Sequence changes in a minibinder against a Desulfobotulus PilZ domain-containing protein

Target, the PilZ domain-containing protein: MEKLFVKNKQATFICPACGFSALRDVSRFLHIQTSIHIRCLCKNCGHQYRVLLERRSFVRKNTSFTGRYKARNNNQHQGVMTVLDISRSGLKMQILIPQMFSAGDILELEFRLDRGSCPVIQREAIVKNILGKKIIGLEFSSSTHTDALGPYLAFL

Starting binder, 65 residues: MKKIVKLLIGNTEYEIDRGKMVFIIDDDGEIFEFQFEDREDFDFVFDEVIEEWKLDLKKKKKKKQ

Predicted structure:
């Protein structure tokens, strides 16, 4: 499935059969938390095709944010982690020592940003997916960022 | 409100299935079906479309006068 590229709140839809191209305003759909599957019917040739309107991802940055996690319901379930990437909605972390996680687990995170005064960020996050034994995808409990993380994400 | 809502905003036709969380948009003969996976995202966009529709109705009423 092809992903739509969005620039300046507009996306280009290109029919894979005939090459008909349309530039559409998709701004209405950019403030959502999830991706949208779009089925398109080309007006030029009638071909049906599907594209993914992915919520704009921040450019992935090779990060080495060092941090810690602690499970809310188990103080012994804590450890050191590295933030591999980060967005407004969440982050992906790599843990040093494998731990058992379940989707829906609530973690308290503490990590340090890599620019300026290297401020410490504290966040509550929910486990969304587990990739192998050591890589955990997390969604922040709040999308509102009133600390140093907000400005950091705005200027990535 | 009805499960299936049909609207005209400007020249763009909307058919909205609130149960399935789907927008079908006919924009100058090109048809786009937007399938949402999250109820809160759908409801946010639905509310925005309804407000835009109300504003468009006000515009159309003024032009007929």

The site centers on target strand I36–C42, which pairs with binder strand 4 through the backbones of binder I31, E33 and Q35. Binder F32, F34 and F36 cover a hydrophobic patch including target F13, F29, I36 and I38. Acidic binder residues meet target R24, R28, R39 and K43, and the binder's helix lies against target loop R28–T34.

All structures and binding outcomes here are computed rather than measured. Each candidate is made from, and compared with, the best design so far, called the incumbent.

(1) According to the prediction, D28->E + E33->A + D41->M binds far worse than the incumbent. Binder D28 and E33 form salt bridges with target K43 and R39, while D41, on the binder's helix, hydrogen-bonds to target Q33 and T34. The candidate has no reliable pose. Losing two carboxylates may be responsible, but the changes cannot be separated.

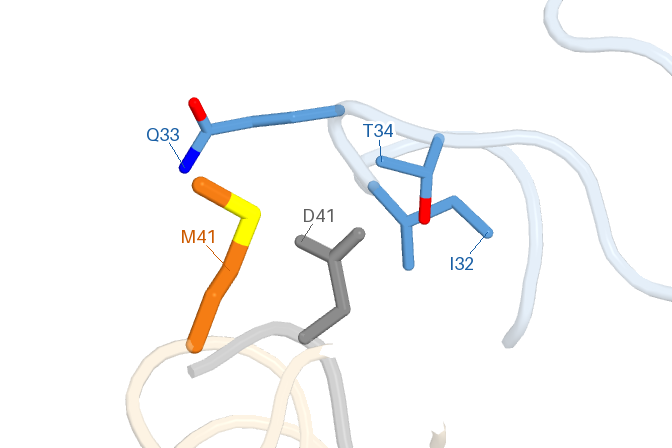
D41->M beside target I32, Q33 and T34, with the old side chain gray, the new one orange and target residues blue. Here and below, any dashes link polar atoms that lie close in one sampled model; the text follows the consensus of the predictions, so the two can differ.

(2) For F32->L + F36->L + E48->I, the computed verdict is strongly unfavorable. Binder F32 rests against target F13, R24, I38 and C40, binder F36 against target F29 and I36, and binder E48 only grazes target R28. Leucines may cover the patch less well, although no dependable model is available to confirm this.

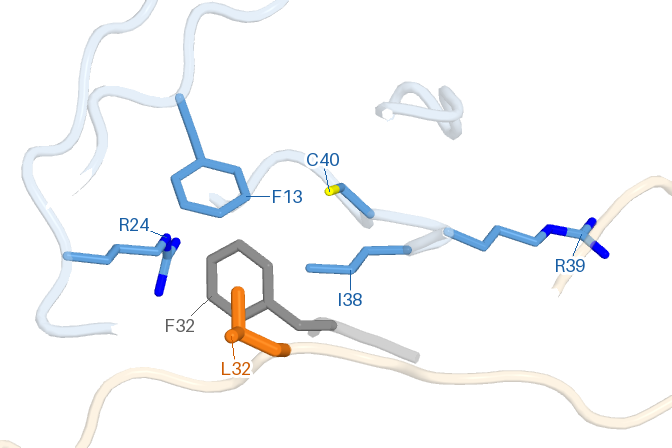
F32->L among target F13, R24, I38, R39 and C40.

(3) The E30->R + F34->Y + D41->E candidate is predicted to associate less readily than the incumbent. It reverses a charge paired with target R24, adds a hydroxyl beside hydrophobic target F29, I36 and I38, and lengthens the side chain holding the target loop. Its placement is uncertain, and any of these could contribute.

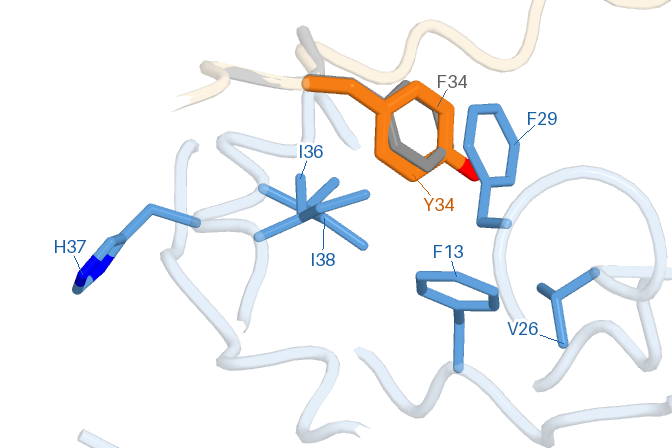
F34->Y near target F29, I36 and I38.

(4) E33->F is predicted to bind far worse. Binder E33 pairs with target R39 through both backbone and charge, and the candidate cannot be placed with confidence. Phenylalanine could in principle keep the backbone bond, which points to the lost salt bridge or the added bulk.

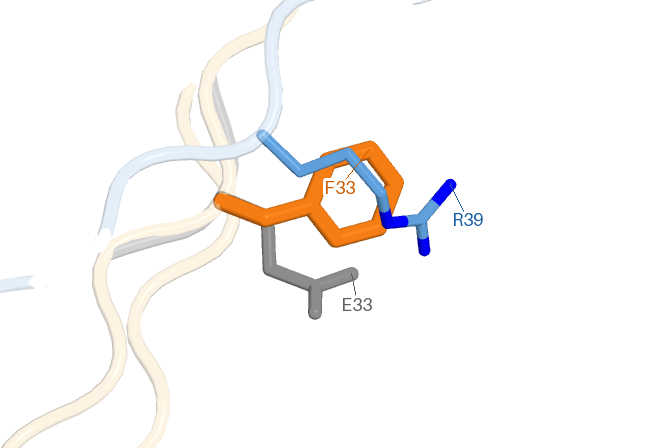
E33->F next to target R39.

(5) For D47->N, the modelled verdict is favorable, and the change is carried forward. D47, on the binder's helix, has no stable contact, and N47 only brushes target N129, I130 and L131, which hardly explains the gain. Elsewhere, binder E37 gains a hydrogen bond to target S35, binder F44 meets target K92, and binder D28 loses its salt bridge.

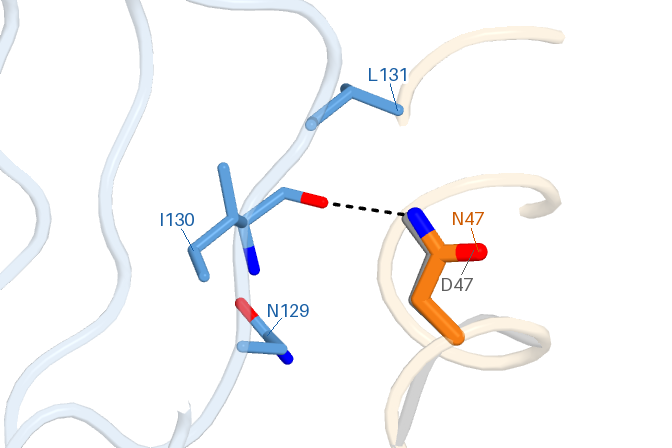
D47->N near target N129, I130 and L131.

(6) I31->A + E37->P + V45->I is expected to associate far less readily than the incumbent. Alanine trims the side chain lying on target L41, proline removes a loop carboxylate bonded to target S35 and H37, and isoleucine adds bulk against target R28 and F29. No trustworthy pose emerges, and no single change can be blamed.

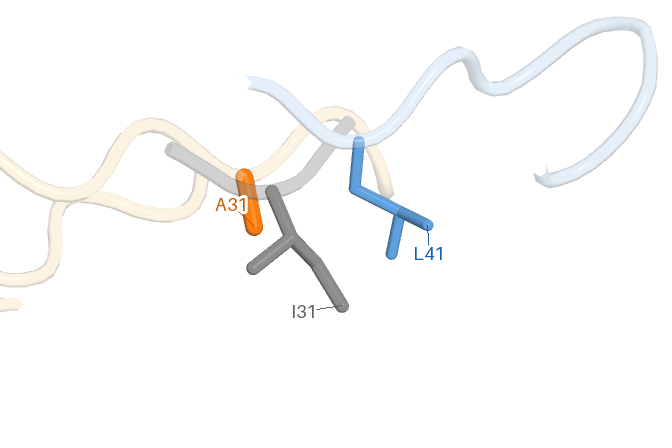
I31->A beside target L41.

(7) According to the prediction, F34->S binds far worse. The binder's ring sits against target F29, I36 and I38, whereas the candidate has no well-defined position. Small, polar serine probably leaves this nonpolar surface uncovered.

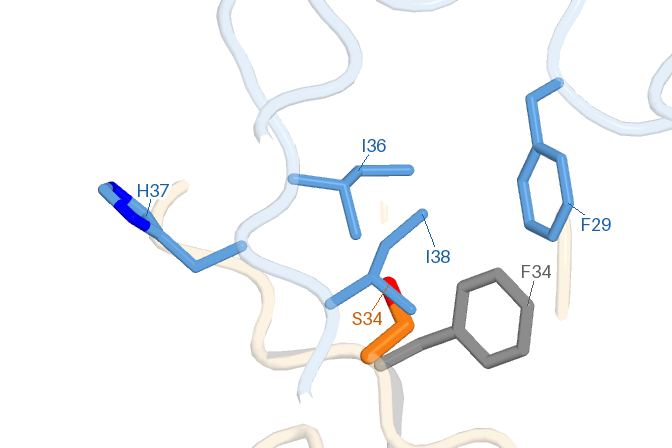
F34->S facing target F29, I36, H37 and I38.

(8) For F34->T, the computed verdict is strongly unfavorable, again without a reliable pose. Threonine generally suits a β-strand, so the result suggests that binder position 34 needs hydrophobic bulk beyond a simple preference for strands.

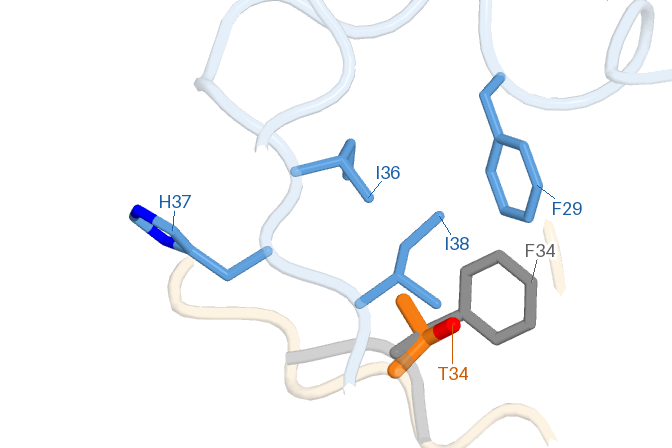
F34->T facing target F29, I36, H37 and I38.

(9) The F32->E candidate is predicted to associate less readily than the incumbent. Glutamate keeps contact with target R24, I38 and C40 and adds a salt bridge to R24, but loses target F13. Placing a charge on a largely nonpolar patch may cost more than the bridge returns.

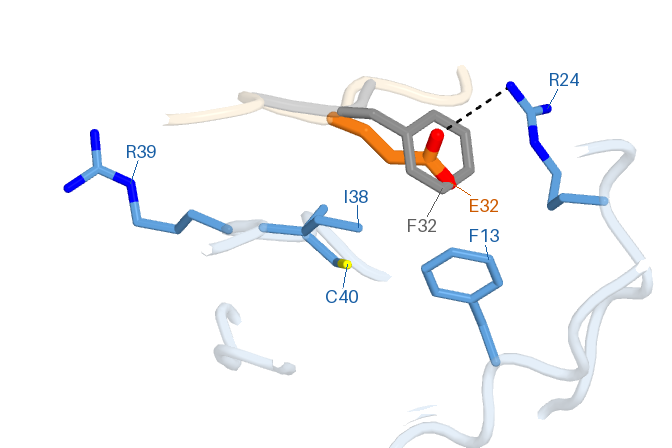
F32->E among target F13, R24, I38, R39 and C40.

(10) E33->A + D41->N + F44->M is modelled to bind far worse. It removes the salt bridge to target R39, neutralizes the aspartate bonded to target Q33 and T34, and replaces a helix ring touching target H31, K92, N129 and G137. With the pose unresolved, the share of each is unknown.

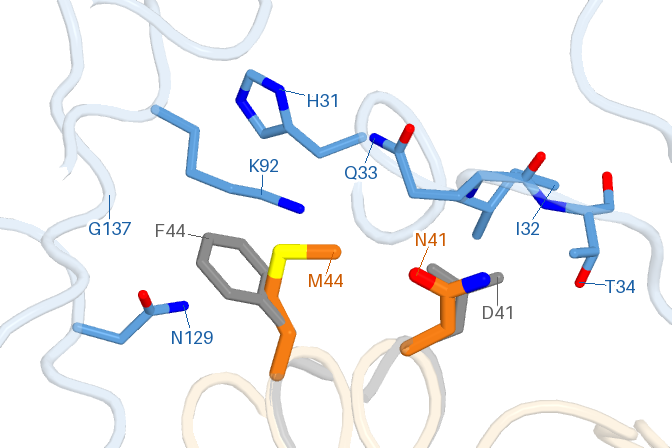
D41->N + F44->M near target H31–T34, K92, N129 and G137.

(11) For E37->A, the predicted verdict is unfavorable. Binder E37 hydrogen-bonds from its loop to target S35 and H37, while alanine scarcely reaches target T34 and S35. Binder D28 regains its salt bridge with target K43, apparently without making up for the lost bonds.

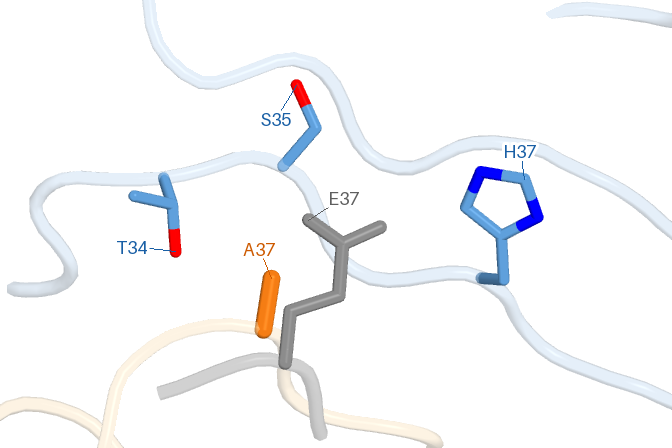
E37->A beside target T34, S35 and H37.

(12) E37->Q + F44->M + V45->E is expected to associate far less readily, and its placement is unreliable. Binder V45 lies on target R28 and F29, where glutamate might suit the arginine but not the ring. Losing the charge of binder E37 or the ring of binder F44 could also matter.

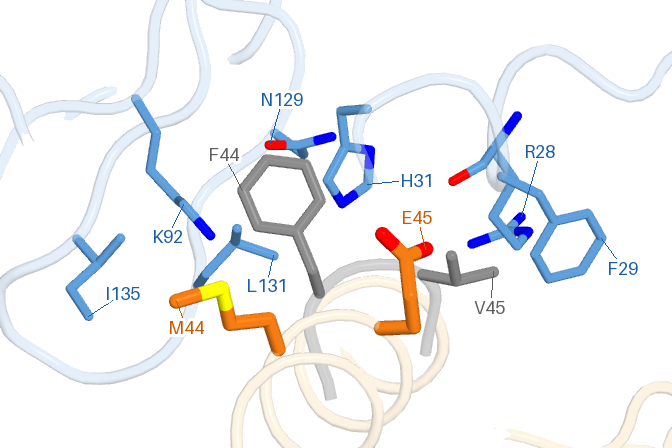
F44->M + V45->E near target R28, F29, H31 and K92.

(13) According to the prediction, F32->G binds about as well as the incumbent, which stays. Glycine gives up nearly all the ring's packing, and binder D27, E30 and E37 lose polar contacts. However, binder I25 now engages target R24 and F29, and binder D28 gains a backbone hydrogen bond with target K43, which may compensate. The penalty in candidate 9 therefore more likely reflects the glutamate than the missing ring.

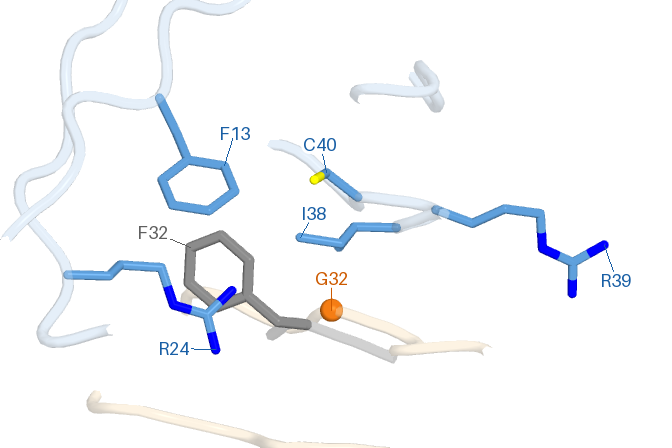
F32->G among target F13, R24, I38, R39 and C40.

(14) For F36->N, the computed verdict is strongly unfavorable. Binder F36, at the end of strand 4, covers target F29 and I36, and the candidate finds no convincing pose. A small polar amide is probably a poor substitute on this hydrophobic surface.

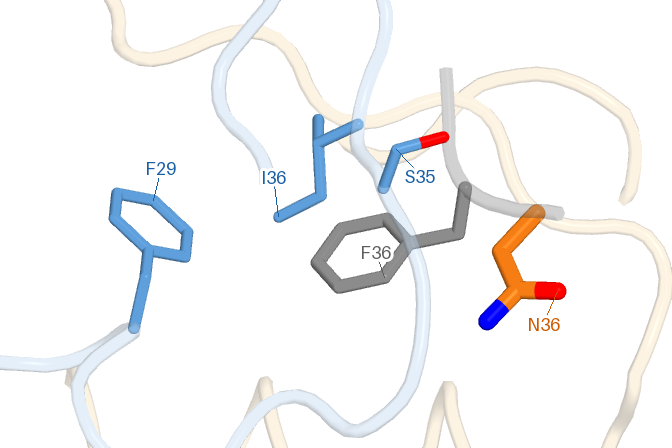
F36->N beside target F29, S35 and I36.

(15) E30->M + Q35->H + E51->Y is predicted to associate more readily and becomes the incumbent. Binder position 30 trades a salt bridge with target R24 for packing against aromatic target F13, F20 and Y49, a good setting for methionine. Binder H35 keeps the backbone bond to target H37 and also leans on that residue. On the binder's helix, E51 only skims target A103, whereas tyrosine rests on target A148 and P151. Binder D26 and D28 gain salt bridges to target K43 and R24, and binder G29 extends the strand pairing, although binder Y14, F32 and E37 give up contacts. The credit cannot be divided among the changes.

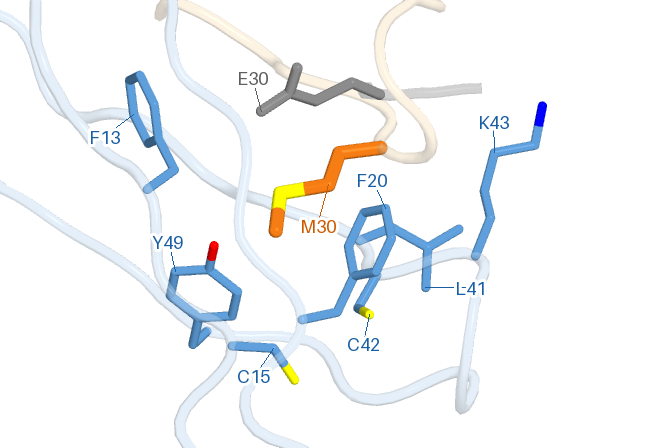
E30->M among target F13, C15, F20 and Y49.

(16) E48->I is predicted to bind better than the incumbent and is carried forward. On the binder's helix, E48 now forms a salt bridge with target R28 but also lies against nonpolar target P151, A154 and F155. Isoleucine gives up the bridge and sits on target G150, P151 and F155, plausibly a better chemical match. Binder F23 and I25 also meet target F29, while binder D28 loses its salt bridge. The same change is part of candidate 2, whose result may thus reflect the leucines or the earlier background.

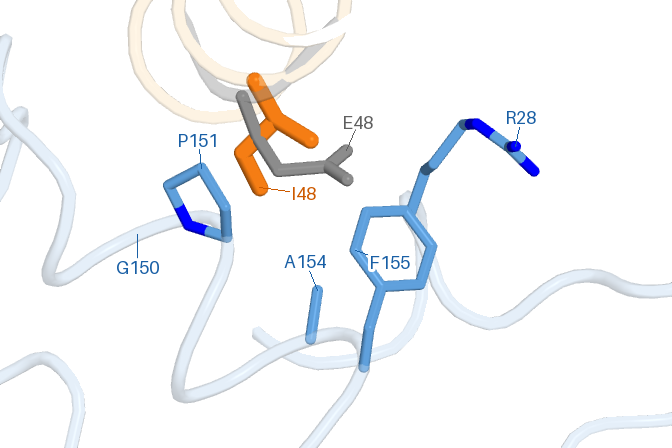
E48->I near target R28, G150, P151, A154 and F155.

(17) For E40->D, the computed verdict is neutral, and the incumbent stays. The shorter acid on the binder's helix keeps the backbone hydrogen bond with target R88 and the contact with target T144. It loses a hydrogen bond to target Q33, which appears to contribute little.

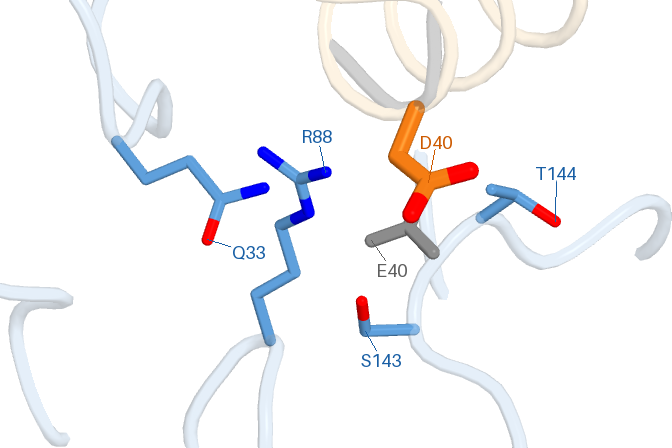
E40->D near target Q33, R88, S143 and T144.

The best design is candidate 16, which carries E30->M + Q35->H + D47->N + E48->I + E51->Y. Its interface is confidently modelled, and it is predicted to bind far better than the starting binder.

Final binder: MKKIVKLLIGNTEYEIDRGKMVFIIDDDGMIFEFHFEDREDFDFVFNIVIYEWKLDLKKKKKKKQ

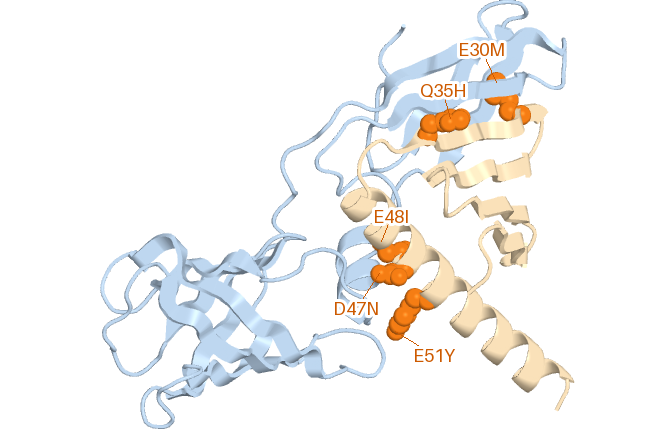
The final complex, with the target pale blue, the binder pale orange and side chains that differ from the start as orange spheres.

The predictions favor a binder that pairs a strand with target H37–K43 and places large hydrophobic side chains, binder F34 and F36, on target F29, I36 and I38. They favor glutamate over phenylalanine at binder position 33, opposite target R39, and over alanine at binder position 37. Binder position 32 tolerates glycine but is disfavored as glutamate, and binder position 40 accepts either acid.

On the binder's helix, the predictions prefer isoleucine at 48, against target P151 and F155, and asparagine at 47, which in the final model hydrogen-bonds to the backbone of target T144 and H145. Binder M30, H35 and Y51 are favored as a set. Binder I31, D41, F44 and V45 make contacts that seem worth keeping, although none is tested alone. The changes to avoid are small polar residues at binder positions 34 and 36, a bulky nonpolar residue at 33, and carboxylates on the target's hydrophobic surfaces, even where they can reach an arginine.